# A nanobody interface on a Bacillales galectin

The binder covers a surface of a Bacillales galectin made mostly of β-strands, where exposed hydrophobic side chains lie beside a proline-containing loop and a few charged residues. The binder is a 120-residue nanobody, and both chains are numbered sequentially, without an antibody numbering scheme. All structures and binding outcomes described here are computed predictions, not measurements.

Target sequence: MSCGFNNGFGGAPSILFRLSPGVRVDVVFDHTGPQGIQATFLGFEGNSALFLVNNEVLFINPRSIQAISIHN

Starting design: QWQLVESGGGLVQAGGSLRLSCTASGFTFSSKLMAWYRQTAGNEREWVAFILPGGPTLYAKSVKGRFTISRDNAKNTVYLQMNSLKPEDTAVYYCATNRWEDGSRSGFHWGQGTPVTVSS

Predicted starting complex, target first:
Amino acid sequence: MSCGFNNGFGGAPSILFRLSPGVRVDVVFDHTGPQGIQATFLGFEGNSALFLVNNEVLFINPRSIQAISIHN
Amino acid sequence: QWQLVESGGGLVQAGGSLRLSCTASGFTFSSKLMAWYRQTAGNEREWVAFILPGGPTLYAKSVKGRFTISRDNAKNTVYLQMNSLKPEDTAVYYCATNRWEDGSRSGFHWGQGTPVTVSS
Repeated sequence: MSCGFNNGFGGAPSILFRLSPGVRVDVVFDHTGPQGIQATFLGFEGNSALFLVNNEVLFINPRSIQAISIHN
Repeated sequence: QWQLVESGGGLVQAGGSLRLSCTASGFTFSSKLMAWYRQTAGNEREWVAFILPGGPTLYAKSVKGRFTISRDNAKNTVYLQMNSLKPEDTAVYYCATNRWEDGSRSGFHWGQGTPVTVSS
């Protein structure tokens, strides 16, 4: 129970909206390449999903997330 | 074991101020992102502020300019100074941090919360 994919039709991966703040994830954006990046999900601010990556907080449009999985 | 203990909540009139504290134990405090979230009945916890290792801070739009997060690494304590309080700031306030170091891979480690009520 660790991943979700963007259906590609105007939406974000559904698992994104069930994640708890603080969960480690592997996340794929349009420009990260197919392996994606490791991040900590931090929750939402307005229409943005927040991720901690390498001691920086990224504000990501949920529609740009192609895939996300809980990092185990 | 990790502990986060919040304090400083209470009743305050609109326009007033409160300072929340959260004292940590059981982990290396200075290397951790520390956070404040808040929760009203029937809703999910809402992000309020982060303070990163090294000091950078971030705020939710609803509190920016009114709230200040800070930390004192010598005291293992993170603070939330809340000014110009509004009734919509009424919530239980939670301190939180990553807990990867304790072997957990799910969620933040949370304190038990401190209630804040802002009367109009």

At the start, binder L33 in CDR1 and F50, L52 and L58 in CDR2 cover a hydrophobic patch formed by target L42, L52, V57 and F59. Framework Y37 meets target P21 and L42, while W47 and K61 meet target E45. CDR3 lies along the target's P21–R24 segment.

## CDR3 along the P21–R24 segment, with CDR2 on the patch

Round 1 makes the CDR3 edits W100S + R105Y + G107L, and the variant is a poorer predicted binder than the start. Originally, W100 rests against target R24, R105 grazes the same residue, and G107 lightly touches target P21, G22 and V23. The model cannot place the variant reliably, so its new contacts are unknown. Losing an aromatic face suited to arginine is one possible cost.

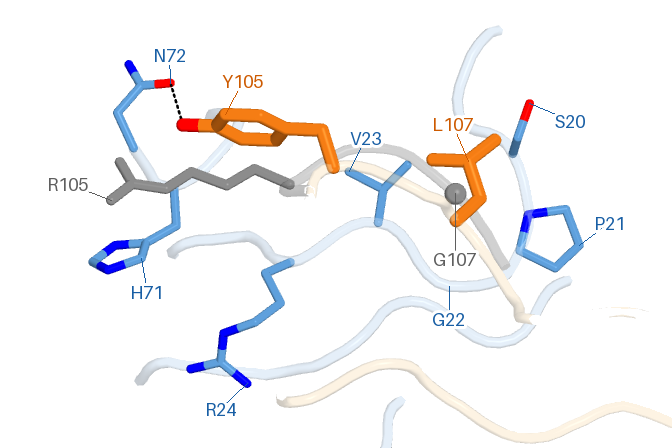
G107L and R105Y near target S20–R24, with old side chains in gray, new ones in orange and target residues in blue. In every panel, a dashed line is a polar contact in that particular model; a bond that most other predictions lack is treated as absent in the text.

In round 2, L52V + G107I + F108A underperforms the start in silico. Binder L52 normally leans on target V57, while F108 covers target P21 and G22 and shares a backbone hydrogen bond with P21. No dependable pose emerges. Both side chains shrink, which may leave hydrophobic surface uncovered.

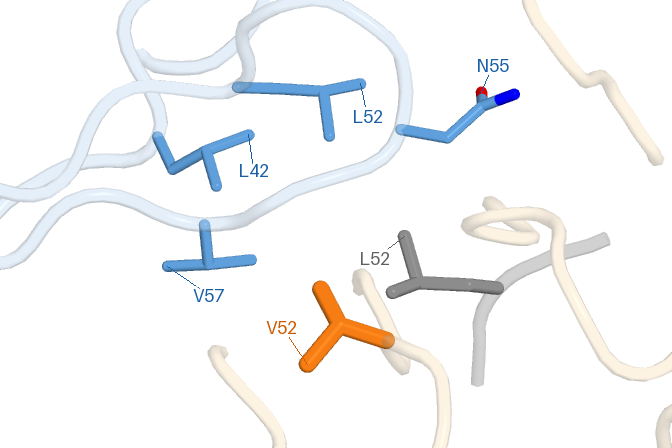
Binder L52V among target L42, L52, N55 and V57.

Round 3 tries L52D + S106H + F108M, which the model finds less likely to bind than the start. Aspartate puts a charge where leucine met target V57, histidine enlarges a residue that skims target V23, and methionine removes the ring over target P21. The variant's position is uncertain, but charge beside a valine is a plausible liability.

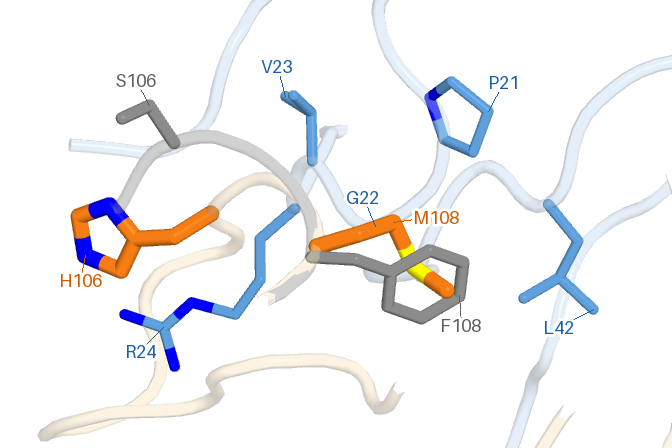
F108M and S106H, overlaid on the earlier pose, near target P21–R24 and L42.

With G107Y + F108L, round 4 is inferior to the start by the score. Both original residues lie against target P21 and G22, and neither replacement can be located with confidence. Leucine keeps position 108 hydrophobic, whereas tyrosine may demand more room than the glycine site offers.

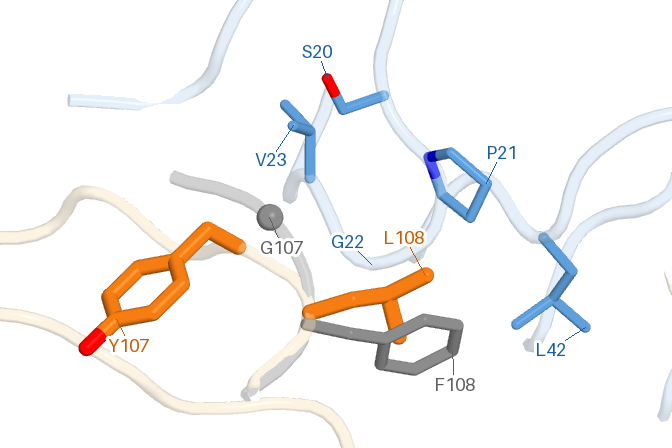
F108L and G107Y on the earlier pose, beside target S20–V23 and L42.

Round 5 combines L58V + G107F + F108L and also underperforms the start in silico. Valine shortens the CDR2 side chain that reaches target V57 and F59, and an aromatic ring again replaces G107. Without a reliable complex, lost packing and crowding both remain possible causes.

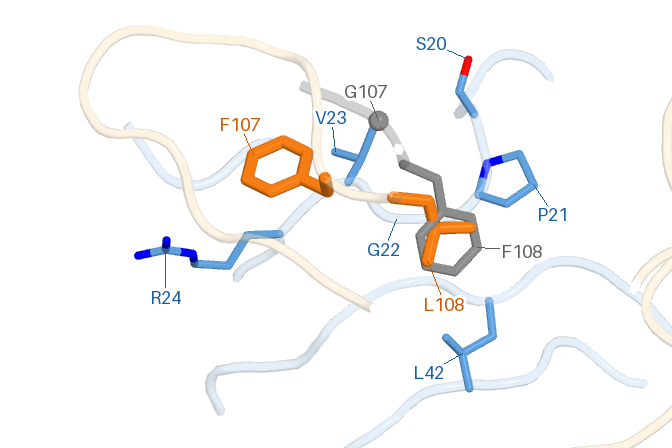
F108L and G107F with target S20–R24 and L42.

P53S + W100D + S106I, in round 6, gives a poorer predicted binder than the start. P53 in CDR2 and S106 only brush target N55 and V23 respectively, so W100 on target R24 is the main contact at stake. Aspartate could in principle pair with that arginine, but no convincing pose shows it doing so.

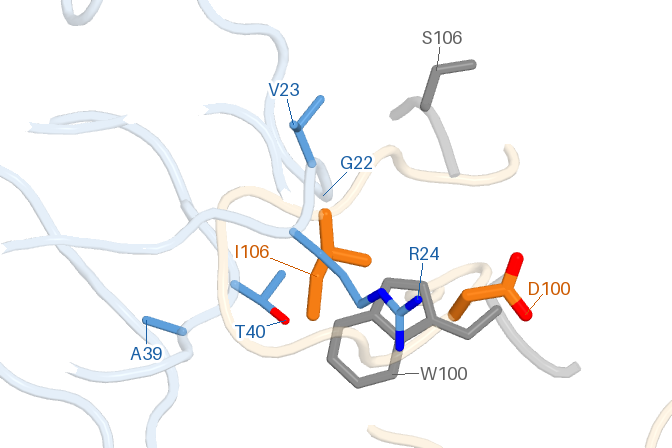
S106I and W100D superposed on the earlier pose, near target G22–R24, A39 and T40.

Round 7 introduces N98P + G107F and is less likely to bind than the start, by the model. N98 in CDR3 makes only glancing contact with target G22, T40 and L52. The new arrangement is unresolved, although adding a proline and removing a glycine could both restrict the shapes open to the loop.

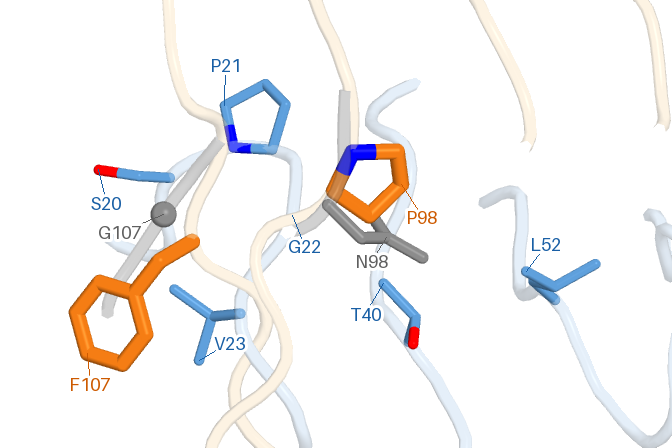
G107F and N98P set on the earlier pose, with target S20–V23, T40 and L52.

In round 8, L52I + G107T is inferior to the start by the score. Isoleucine preserves the hydrophobic character facing target V57, and threonine adds only a modest side chain near target G22, yet the model settles on no clear pose. One or both sites may be sensitive to branching close to the backbone.

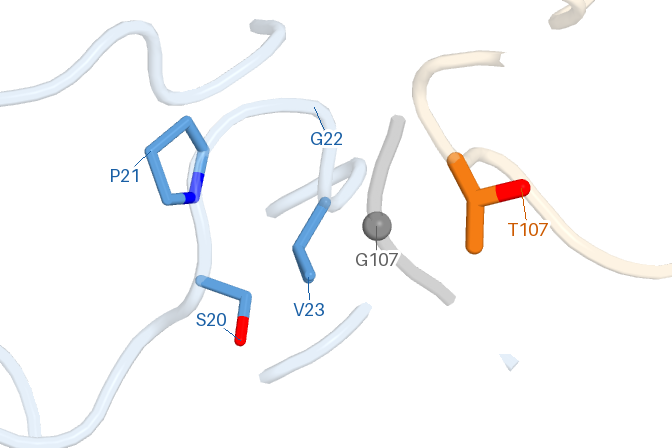
G107T beside target S20, P21, G22 and V23.

Round 9, W100E + G107I + F108I, underperforms the start in silico. It removes the aromatic rings over target R24 and P21 and adds bulk at the glycine. No trustworthy contacts emerge, so nothing suggests that glutamate's charge makes up for the tryptophan.

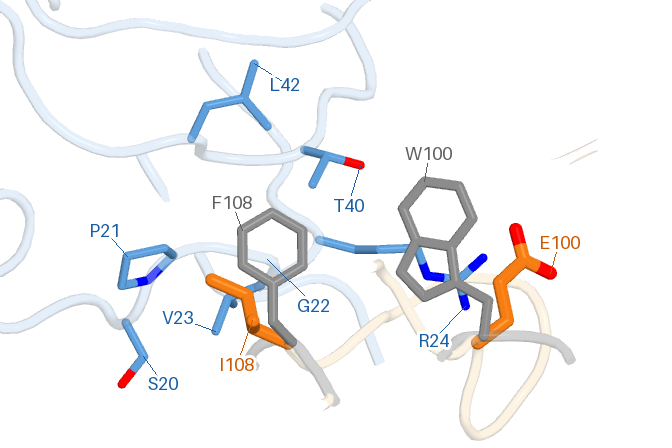
F108I and W100E overlaid on the earlier pose, near target S20–R24, T40 and L42.

Round 10 pairs N98D + F108L, and the variant is a far better predicted binder than the start. D98 now sits against target L52, which asparagine only grazed. L108 gives up phenylalanine's packing and backbone hydrogen bond at target P21, keeps target G22 and reaches target L42, a natural hydrophobic partner. In the framework, E44 gains contact with target S20, and W47 forms hydrogen bonds to target E45 and the backbone of target F44, while K61 stops packing against E45.

These scattered changes suggest that the nanobody settles differently on the surface. Neither edit can be credited alone, and contact with a leucine does not explain a preference for aspartate. F108L also appears in rounds 4 and 5, so its value seems to depend on the accompanying edits. Both edits are carried forward in the best design so far.

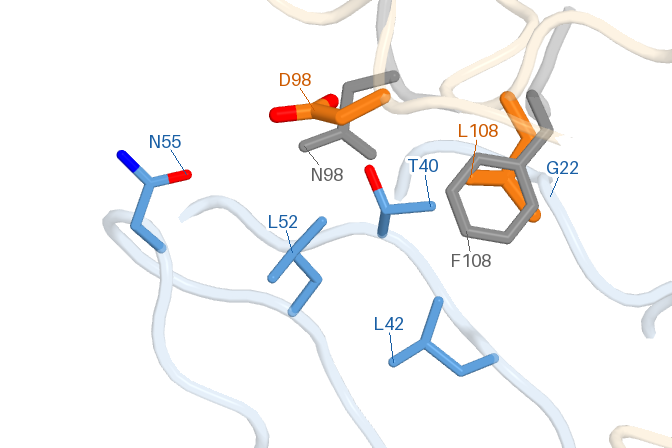
F108L and N98D, with the old binder laid onto the new pose, near target G22, T40, L42 and L52.

## CDR1 and CDR2 over the hydrophobic strands

Round 11 adds S31L + L33Y + F50Y, and the result is far inferior by the score to the best design so far. Before the edits, S31 skims target N55, L33 lightly touches target L52, N55 and V57, and F50 rests on target L42 and V57. The variant has no reliable placement. All three side chains grow, and the two new hydroxyl groups may be ill suited to a largely nonpolar patch.

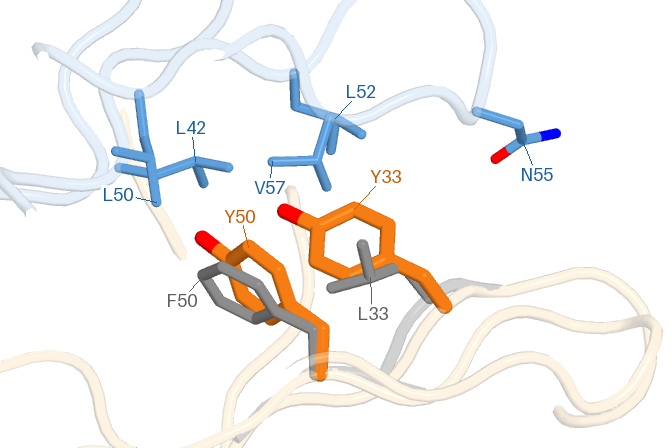
F50Y and L33Y on the earlier pose, facing target L42, L50, L52, N55 and V57.

## CDR3 between target R24 and L42

In round 12, R105S + L108S is much less likely to bind than the best design so far, by the model. R105 shares a backbone hydrogen bond with target R24, and L108 covers target G22 and L42. The new contacts cannot be established. Serine could in principle keep a backbone bond, but it offers little of leucine's nonpolar surface.

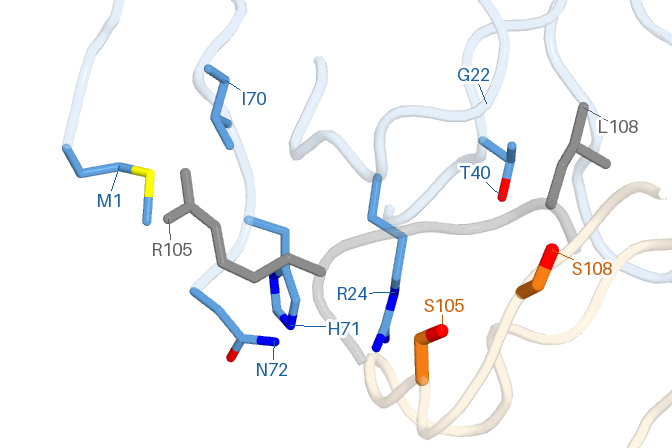
L108S and R105S superposed on the earlier pose, near target G22, R24 and T40.

W100N + L108Q, in round 13, underperforms the best design so far by a wide margin in silico. In that design W100 spans target R24, Q38 and A39, while L108 reaches target L42. Polar amides replace both, and the model finds no convincing complex, consistent with a need for hydrophobic packing at one or both sites.

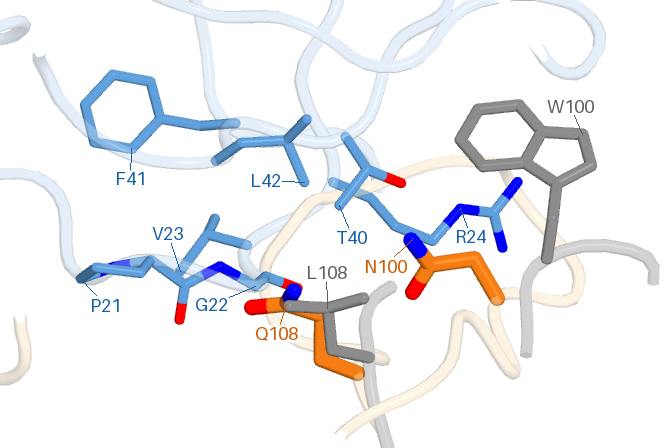
W100N and L108Q set on the earlier pose, with target P21–R24 and T40–L42.

## CDR2 and CDR3 across the site

Round 14 makes L58K + R105E + G107E and yields a far poorer predicted binder than the best design so far. Lysine brings charge to the position facing target V57, and glutamates replace residues whose backbones bond to target R24 and G22. The pose is uncertain, but the cost of burying charge or disturbing this backbone pairing could account for the result.

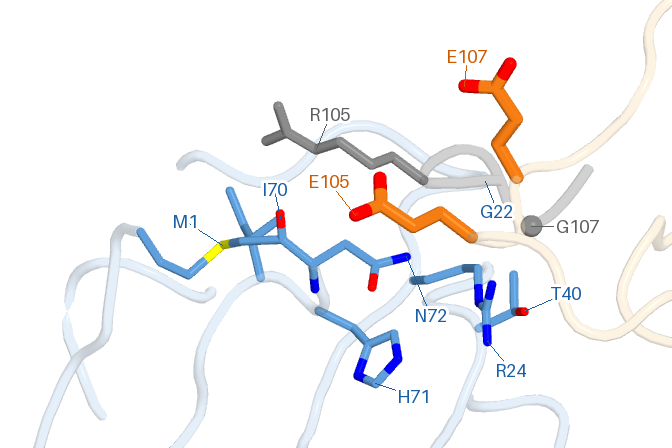
G107E and R105E overlaid on the earlier pose, near target G22, R24 and T40.

Round 15 makes the CDR2 edits P56R + T57I + L58I and outperforms the best design so far in silico. Whereas proline had no lasting contact, binder R56 forms a salt bridge with target E56. I58 keeps target V57 and regains target F59, which leucine reached in the starting design. Binder position 57 makes no persistent contact before or after, and W47 loses its hydrogen bond to target E45. Charge pairing and broader hydrophobic coverage are plausible sources of the gain, though no variant separates them. All three edits are carried forward.

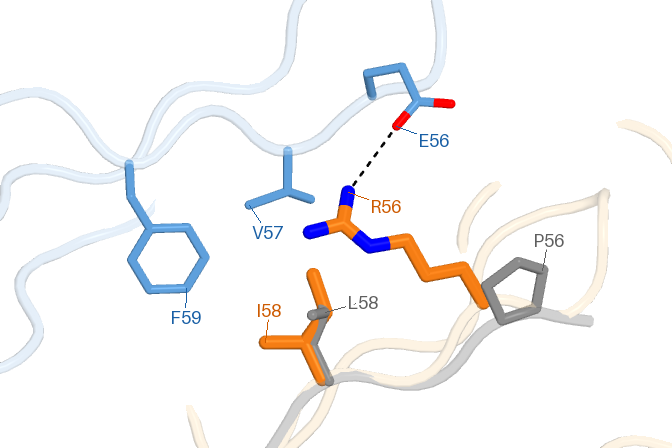
L58I and P56R with target E56, V57 and F59.

In round 16, R56L + I58V + G107Y is far inferior by the score to the updated best design so far. Leucine cannot form the salt bridge to target E56, valine offers less surface to target V57 and F59, and tyrosine may disturb the backbone bond to target G22. With no dependable pose, any of these could contribute.

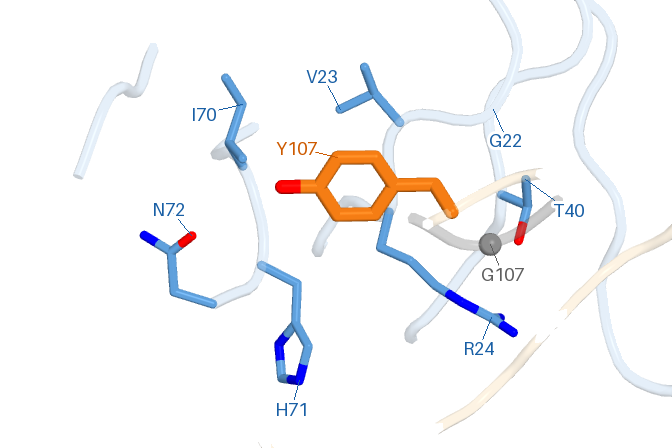
G107Y near target G22, V23, R24 and T40.

Round 17 introduces K32N + S104I + G107F, which the model finds far less likely to bind than the best design so far. Position 32 in CDR1 has no stable target contact in either form. The backbone hydrogen bond between S104 and target R24 gives way to a faint contact between I104 and target Q38. F107 loses glycine's backbone bond to target G22 and merely brushes G22 and T40, while framework E44 no longer rests on target S20 and P21. The bulkier residues appear to keep CDR3 from lying close along the strand.

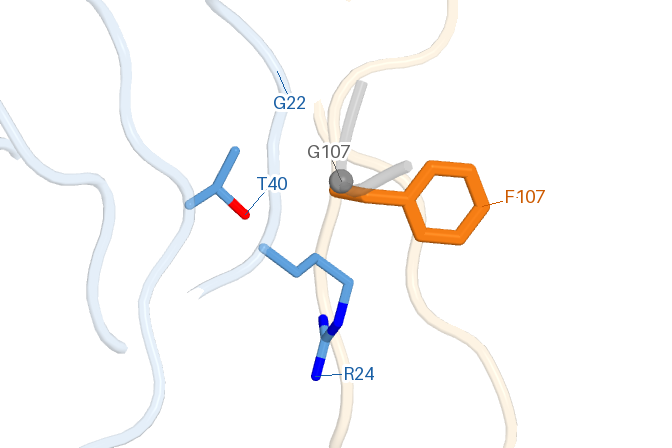
G107F beside target G22, R24 and T40.

## The whole interface

The best design overall comes from round 15 and carries P56R + T57I + L58I + N98D + F108L. It is a far better predicted binder than the start, although the model has only moderate confidence in its interface.

Final design: QWQLVESGGGLVQAGGSLRLSCTASGFTFSSKLMAWYRQTAGNEREWVAFILPGGRIIYAKSVKGRFTISRDNAKNTVYLQMNSLKPEDTAVYYCATDRWEDGSRSGLHWGQGTPVTVSS

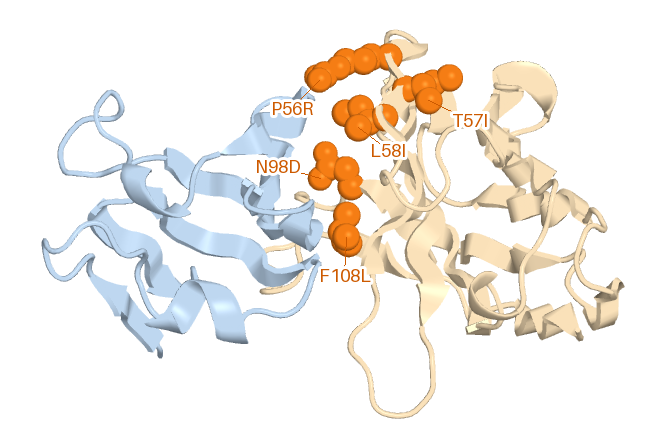
The final complex, with the target in pale blue, the binder in pale orange and side chains that differ from the start as orange spheres.

The predictions favor hydrophobic coverage of target L42, V57 and F59, supplied by binder F50, I58 and L108, together with a positive side chain at binder position 56 to meet target E56. In CDR3 they favor a broad aromatic residue, W100, over target R24, Q38 and A39, and the small S104 and G107, which allow backbone hydrogen bonds at target R24 and G22. D98 is favored in combination with L108, for reasons the contacts leave unclear. The unedited framework completes the interface, with Y37, E44 and W110 around target P21, and W47 and K61 at target E45.

The predictions argue against replacing G107, exchanging W100 for a smaller polar or acidic residue, and putting polar or charged groups at binder positions 50, 52, 58 or 108. Because every round changes several residues, these preferences are inferred from combinations. The most consistent concerns position 107, where every variant that gives up glycine is a poorer predicted binder.